Biochemist: An aspartate sits on a helix in this binding site, with hydrophobic patches nearby. It belongs to our target, a CdiI immunity protein domain-containing protein from Tenacibaculum.

The target sequence is: MNDLQSTHPLLFDFFAGYFPDADLDGLTDIQVTEQFITINSNELVQQTFESLTRIDDNAQVLENIVIEANRYFENTNEIQKWVLSLIEVFKKKLS

The starting design, an 84-residue minibinder, is: PPLTLEELIEKLDEIVEEIEEVAPEDSYTQRAIELGKELKEPPSPETLYPALAYVRGVLEEYGMEELEEERREIARELNRLVRQ

The two are predicted to dock like this:
């Protein structure tokens, strides 16, 4: 339950804080990420982005992320593709 | 009538107080309590979203279903405010 929180607290805040409750209002994950970038400080956004890019293909971290975001993927490759799509949102907004 | 960020923080603080009274003392529960105390003026979504996540974890761990429904209503209102 607490693995992502203790090892990657910024990723916990991003995924657990913003993704499950977004389902209540039908936001896409891209929209959730854009909202996070818009409403948070540049420092927090940059630090979260850096944490995201360090995940690489770590299957345990990817699976913990999915648990906290309340999402489902068939395998870790699909989780990695999803995370990369969110990273692209950060790159676009931060550039 | 729609609630303000300040009113949402007050409602979340009430949930945190209930957790403090009845939930076991452990590091996860203490983290939720600390986040509730860190909600400061001016009210900010930046601090409220993580607090909602930690509170959700405690409420789900200990099966506090009525409080989780209240937490979800706070989250729904926060999403509405942020989108305006």
């Amino acid at each position: 339950m607490n693995d992502l929180q203790s090892t990657h607290p910024l990723l916990f805040d991003f995924f657990a804080g913003y993704f499950p409750d977004a389902d209540l209002d039908g936001l896409t994950d891209i929209q959730v990420t854009e909202q996070f970038i818009t409403i948070n400080s540049n420092e927090l956004v940059q630090q979260t982005f850096e944490s995201l890019t360090r995940i690489d293909d770590n299957a345990q971290v990817l699976e913990n992320i999915v648990i906290e975001a309340n999402r489902y993927f068939e395998n870790t490759n699909e989780i990695q593709k999803w995370v990369l799509s969110l990273i692209e949102v950060f790159k676009k907004k931060l550039s | 009538p729609p609630l303000t960020l300040e009113e949402l923080i007050e409602k979340l603080d009430e949930i945190v107080e209930e957790i403090e009274e009845v939930a076991p003392e452990d590091s996860y529960t203490q983290r939720a309590i600390e986040l509730g105390k860190e909600l400061k003026e001016p009210p900010s979504p930046e601090t409220l979203y993580p607090a909602l996540a930690y509170v959700r974890g405690v409420l789900e761990e200990y099966g506090m279903e009525e409080l989780e429904e209240e937490r979800r209503e706070i989250a729904r209102e926060l999403n509405r405010l942020v989108r305006q």

How do the two meet?

Structural biologist: All the structures and binding outcomes here are computed, not measured. That aspartate is the target's Asp21, and it faces binder helix 4. Binder helix 3 lies across the target's Phe12, Tyr18 and Ile39.

Biochemist: The first variant is E46I. Binder Glu46, on helix 3, touches the target's Asn40 and Leu44 and hydrogen-bonds to the backbone of its Ser41. Should I expect binding to stay intact or change?

Structural biologist: The prediction is a change for the worse, with no reliable placement on the target. Isoleucine cannot form that hydrogen bond and probably suits this polar loop poorly.

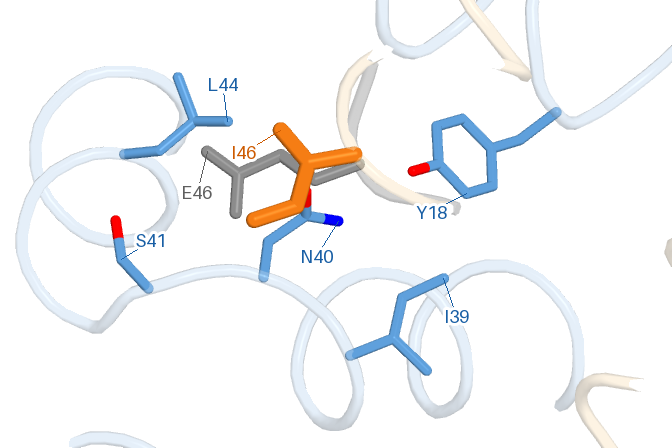
E46I near target Asn40, Ser41 and Leu44, with the old side chain gray, the new one orange and target residues blue. Each close-up shows one of several predicted models, with close polar atoms joined by dashes; the description keeps to bonds found in a majority of the models.

Biochemist: In Y54L/R71Y, binder Tyr54 starts against the target's Gln5 and Phe12, and binder Arg71 in a salt bridge with its Asp21. Where does this variant stand against the best design so far?

Structural biologist: Behind it in predicted binding, and its position is uncertain. Losing either the aromatic ring or the charge pair could be responsible.

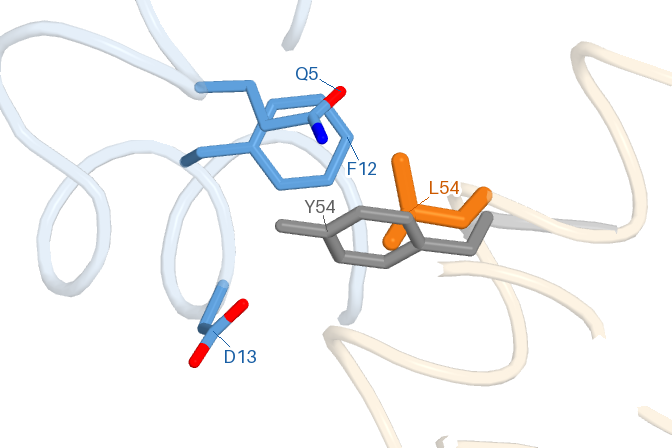
Y54L, laid onto the earlier design's pose, near target Gln5, Phe12 and Asp13.

Biochemist: Binder Tyr49 covers the target's Gly17, Tyr18 and Ile39, while binder Asn79 hydrogen-bonds to its Asp25 and Asp21 backbone. Is Y49L/N79Y expected to increase affinity?

Structural biologist: No, a decrease is expected, with no clear binding arrangement. Leucine may underfill the patch, or tyrosine may crowd the aspartates; the pair cannot tell us which.

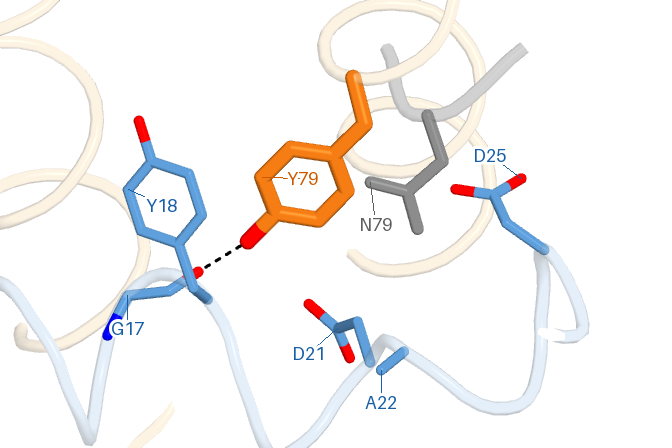
N79Y near target Tyr18, Asp21 and Asp25.

Biochemist: Binder Ala75, on helix 4, rests against the target's Asp21. Would A75L make a stronger or weaker binder?

Structural biologist: Neither; predicted binding is comparable. Leucine still touches that aspartate. Binder Tyr28 gains contact with target Phe12 while binder Arg76 leaves target Leu24, perhaps an even trade.

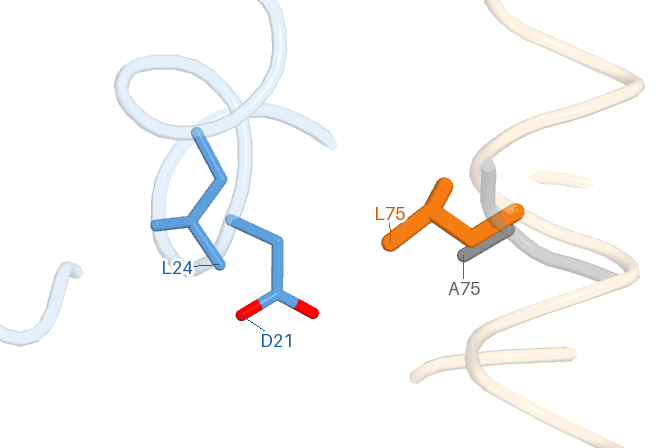
A75L near target Asp21 and Leu24.

Biochemist: Summarise the consequence of N79K, which replaces the binder's hydrogen-bonding partner for target Asp21 and Asp25.

Structural biologist: Essentially unaltered binding is predicted. Lysine forms a salt bridge with target Asp21 and a hydrogen bond to the target's Gly17 backbone, and binder Arg83 pairs with target Asp25. Positive charge seems to suit this acidic patch, but the asparagine's bonds and some neighbouring contacts go. We keep the starting design.

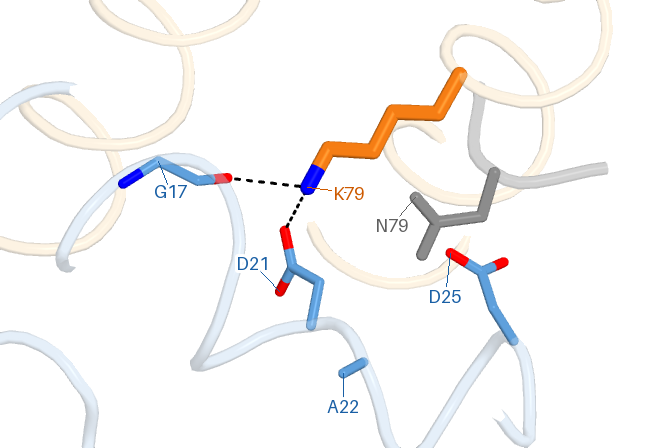
N79K near target Gly17, Asp21 and Asp25.

Biochemist: Binder Arg56, on helix 3, lies against the target's Pro20. Does R56I leave binding intact?

Structural biologist: It changes for the worse in the prediction, and the complex is poorly defined. Isoleucine is hydrophobic enough for a proline, so arginine's reach or its charge near an acidic surface may be what matters.

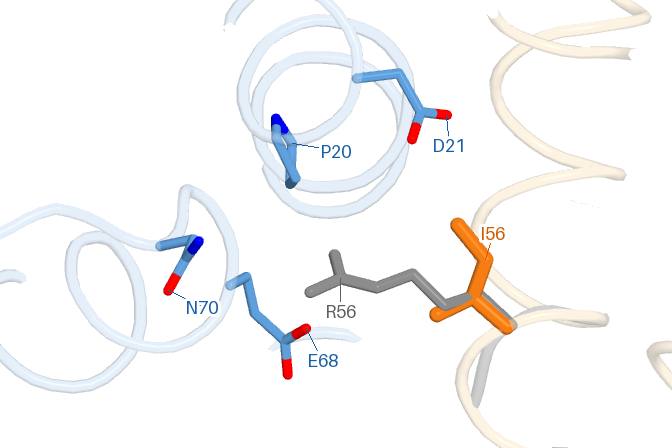
R56I, laid onto the earlier design's pose, near target Pro20, Asp21 and Glu68.

Biochemist: E46D/R56N shortens both the binder's glutamate at the target's Asn40 loop and its arginine at the target's Pro20. Where does that stand?

Structural biologist: Behind the best design so far, by prediction, and without a dependable placement. Aspartate keeps the charge but may fall short of the loop, while asparagine loses both length and charge. Either could explain it.

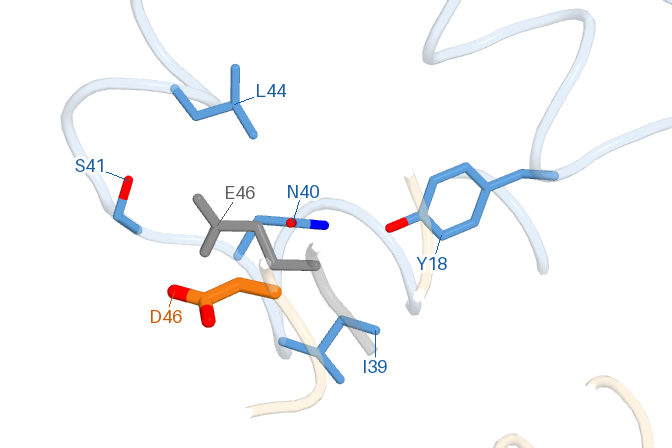
E46D near target Asn40, Ser41 and Leu44.

Biochemist: Binder Ile19, on helix 1, has no steady contact with the target. Is I19L expected to increase affinity?

Structural biologist: Yes, an increase is expected, and this becomes the best design so far. Leucine makes no steady contact either, so the interface does not explain it. It favors helices more than isoleucine does and might settle the binder's own fold.

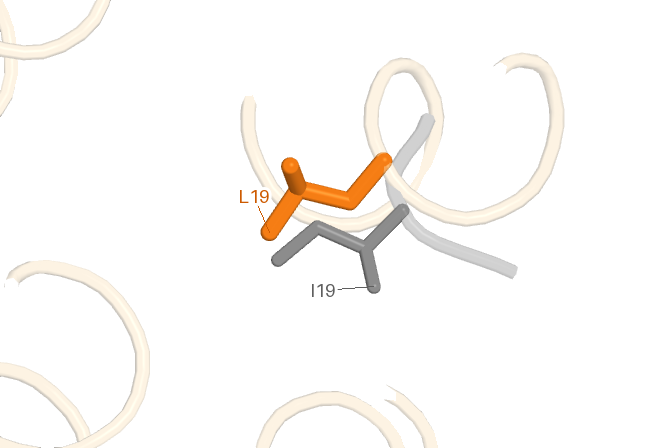
I19L, with no target residue close enough to draw.

Biochemist: In that design, binder Glu46 touches target Asn40 and Leu44, and binder Ala53 touches target Ala16. Would E46K/A53S be stronger or weaker?

Structural biologist: Much weaker, as modelled, with no trustworthy binding position. Reversing the charge may upset the loop contact, or serine's hydroxyl may fit badly in a tight spot.

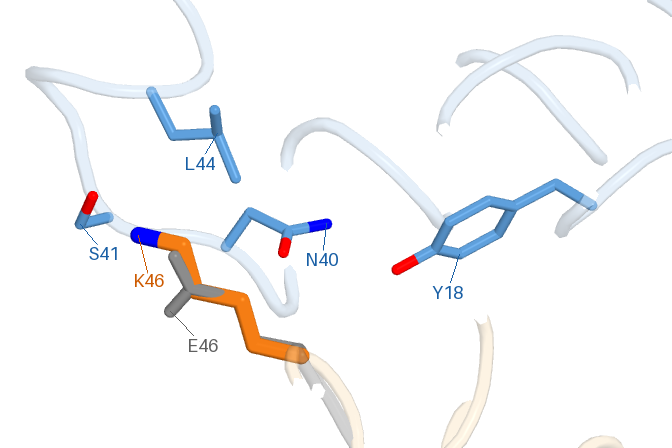
E46K, laid onto the earlier design's pose, near target Asn40, Ser41 and Leu44.

Biochemist: K11L/A53G changes binder Lys11, which has no steady target contact, and the same alanine facing target Ala16. What is the consequence?

Structural biologist: Greatly enhanced predicted binding, so both mutations are carried forward with I19L. Leu11 stays out of the interface, and Gly53 only grazes the target's Phe12, Ala16 and Gly17. Binder Tyr28 gains contact with target Gln5, and binder Arg56 with target Asn70, though hydrogen bonds to the target's Ala16 and Asp21 backbone go. Removing the methyl group may let the helices seat better, or leucine may stabilise helix 1. Neither mutation can take the credit alone.

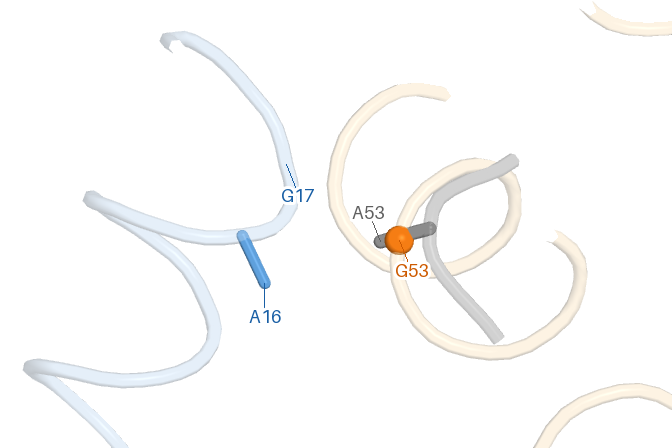
A53G near target Ala16 and Gly17.

Biochemist: Neither binder Leu12, on helix 1, nor binder Glu41, in a loop, steadily touches the target. Should I expect L12F/E41K to change binding?

Structural biologist: Yes, for the worse, according to the prediction. Neither new residue reaches the target. Binder Glu46 picks up target Ile39 as binder Val82 loses it, and the binder gains contacts at target Asp25. Those shifts offer no clear explanation.

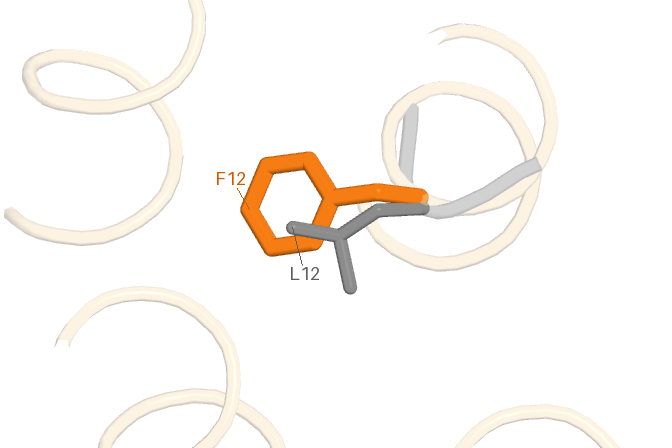
L12F, with no target residue near enough to show.

Biochemist: Where does L12F stand alone, at that same position outside the interface?

Structural biologist: About level with the best design so far in predicted binding, and it is not kept. Phenylalanine makes no steady target contact, and the same exchange occurs at target Ile39. That points to E41K, alone or in combination, as the previous variant's problem.

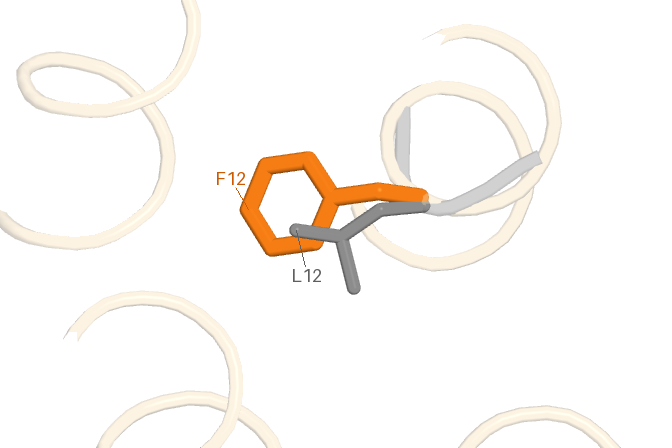
L12F on its own, with no target residue in drawing range.

Biochemist: Binder Glu60 is on helix 3 but has no steady target contact. Is E60L expected to increase affinity?

Structural biologist: No, a large decrease is expected. Leucine also stays off the target, yet binder Arg56 loses target Asn70 and binder Tyr28 loses target Phe12. Glu60 lies a helical turn from Arg56 and may help position it, though that is only an inference.

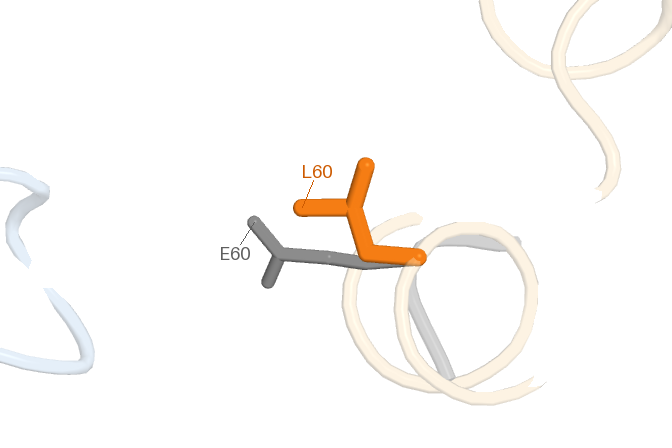
E60L, with no target residue close enough to draw.

Biochemist: E60L/E77M adds a mutation at binder Glu77 on helix 4, which likewise lacks a steady target contact. Stronger or weaker?

Structural biologist: Predicted to be much weaker than the best design so far, and the placement is now unreliable. E60L alone causes a large drop, so we can say only that methionine does not rescue it.

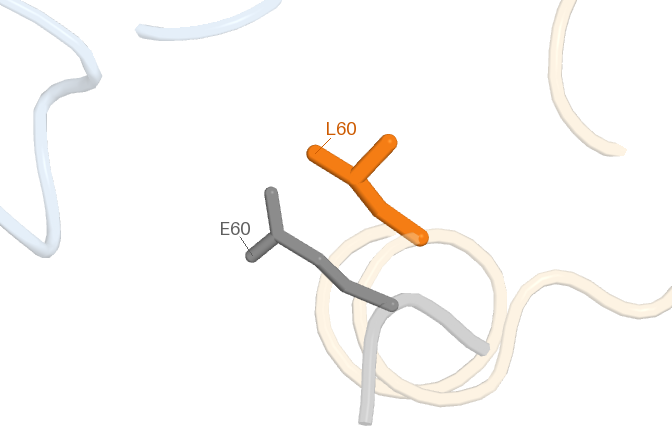
E60L, laid onto the earlier design's pose, with no target residue near enough to show.

Biochemist: Binder Glu46 now touches just the target's Asn40. Summarise the consequence of E46R.

Structural biologist: Sharply reduced predicted binding, with no settled arrangement. Arginine is long and polar, so those properties are apparently not enough. Every variant that replaces this glutamate falls behind, suggesting that the loop favors its particular combination of length and hydrogen-bond-accepting carboxylate.

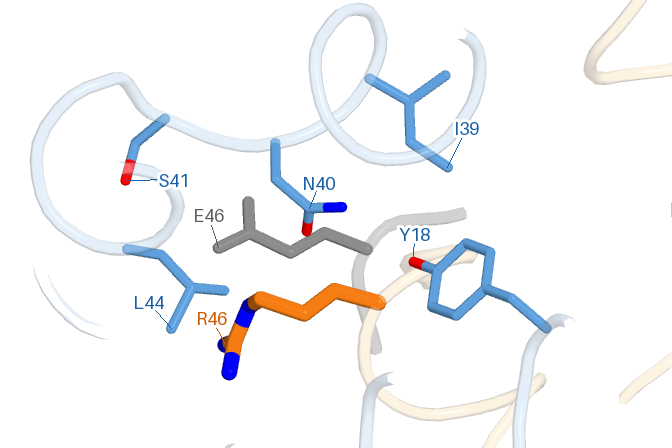
E46R near target Asn40, Ser41 and Leu44.

Biochemist: Binder Asn79 hydrogen-bonds to the target's Asp25. Does N79D leave binding intact?

Structural biologist: The prediction changes greatly for the worse. The shape is almost the same, but a negative charge now sits beside target Asp25 in place of a hydrogen-bond donor. Binder Arg56 and Arg76 also lose target Asn70 and Leu24, respectively. Repulsion is the likely cause, which fits lysine being tolerated here earlier.

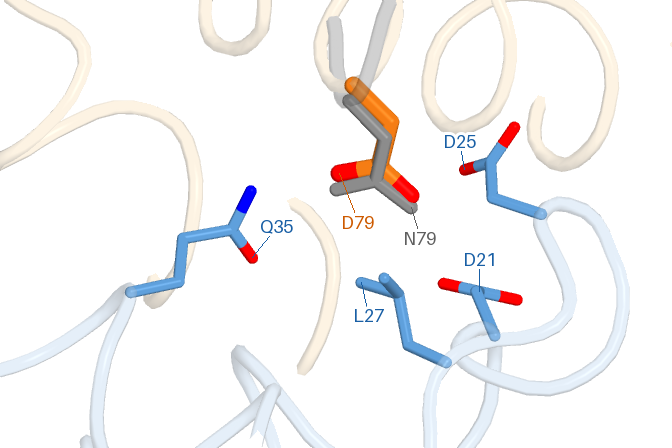
N79D near target Asp21, Asp25 and Leu27.

Biochemist: Binder Ala75 still rests on the target's Asp21. Where does A75L stand when made in the best design so far?

Structural biologist: Far behind in predicted binding, and no convincing placement emerges. The same mutation is neutral in the starting design. Perhaps the present design sits in a way that leaves less room for leucine, so tolerance in one background need not carry into another.

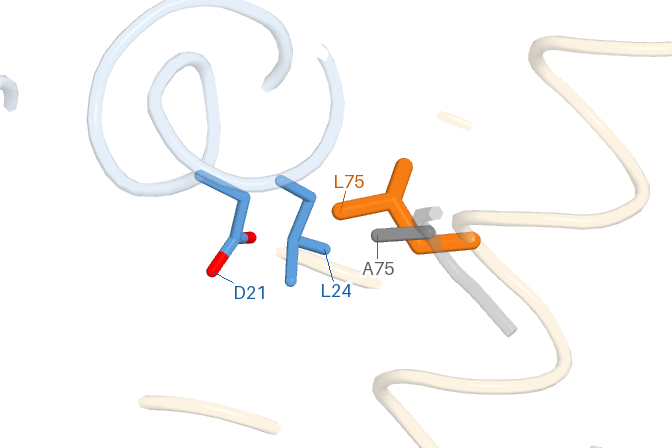
A75L in the updated design, near target Asp21 and Leu24.

Biochemist: Binder Arg71, on helix 4, forms a salt bridge with the target's Asp21. Is R71K expected to increase affinity?

Structural biologist: No, a large decrease is expected, even though lysine keeps the bridge. Binder Arg56 trades target Asn70 for a hydrogen bond to the target's Glu68 backbone, and binder Arg76 loses target Leu24. Arginine's longer reach and flat guanidinium group may hold a geometry that charge alone cannot.

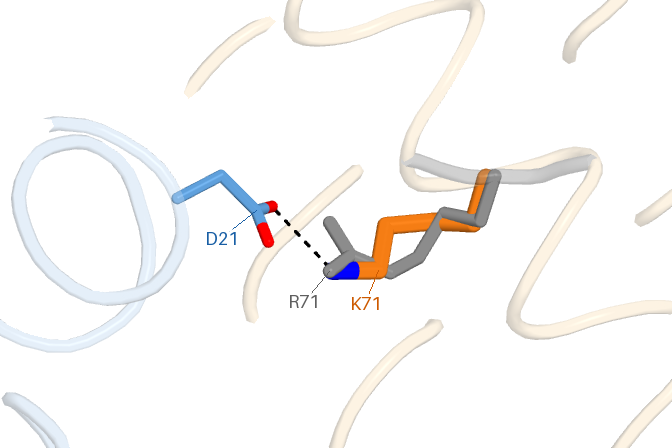
R71K near target Asp21.

Biochemist: Y28G/R71K combines that mutation at the Asp21 bridge with one on helix 2, where binder Tyr28 hydrogen-bonds to the target's Asp3 and touches its Gln5 and Phe12. Stronger or weaker?

Structural biologist: Much weaker, as modelled. Glycine makes no steady target contact, lysine keeps the bridge, and binder Val82 loses target Ile39. Losing the ring plausibly hurts, but R71K alone already brings a large drop, so the tyrosine's share is unknown.

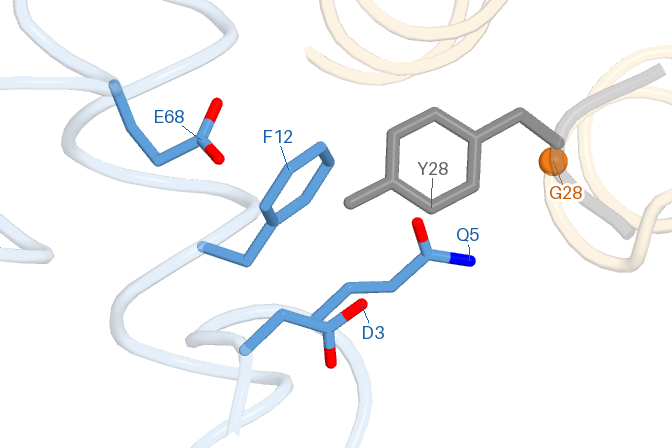
Y28G near target Asp3, Gln5 and Phe12.

Biochemist: Which design comes out best overall?

Structural biologist: The one carrying K11L/I19L/A53G, which has a confidently modelled interface and far better predicted binding than the start.

Its sequence is: PPLTLEELIELLDEIVEELEEVAPEDSYTQRAIELGKELKEPPSPETLYPALGYVRGVLEEYGMEELEEERREIARELNRLVRQ

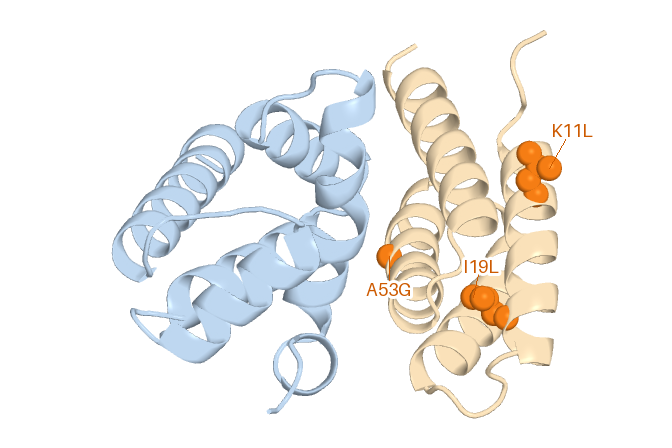
The final complex, with the target pale blue, the binder pale orange and side chains that differ from the start as orange spheres.

Biochemist: What does this target want from a binder?

Structural biologist: The predictions favor hydrogen-bond donors and positive charge along its acidic patch: binder Arg71 at target Asp21, and binder Asn79 and Arg83 at target Asp25. They also favor binder Glu46 at the target's Asn40 loop and a long Arg56 over the target's Pro20.

Tyrosines cover much of the rest, with binder Tyr28 and Tyr54 at target Gln5 and Phe12, and binder Tyr49 across target Gly17, Tyr18 and Ile39, although none is changed in isolation. The best design has small residues at binder positions 53 and 75, where the chains come close, and leucines at 11 and 19, away from the target.

The predictions argue against negative charge at binder position 79, bulk at 75 in this design, and replacing Glu46, Arg56 or Arg71, even with lysine in that last case. They also disfavor leucine in place of binder Glu60, so a residue can matter without touching the target.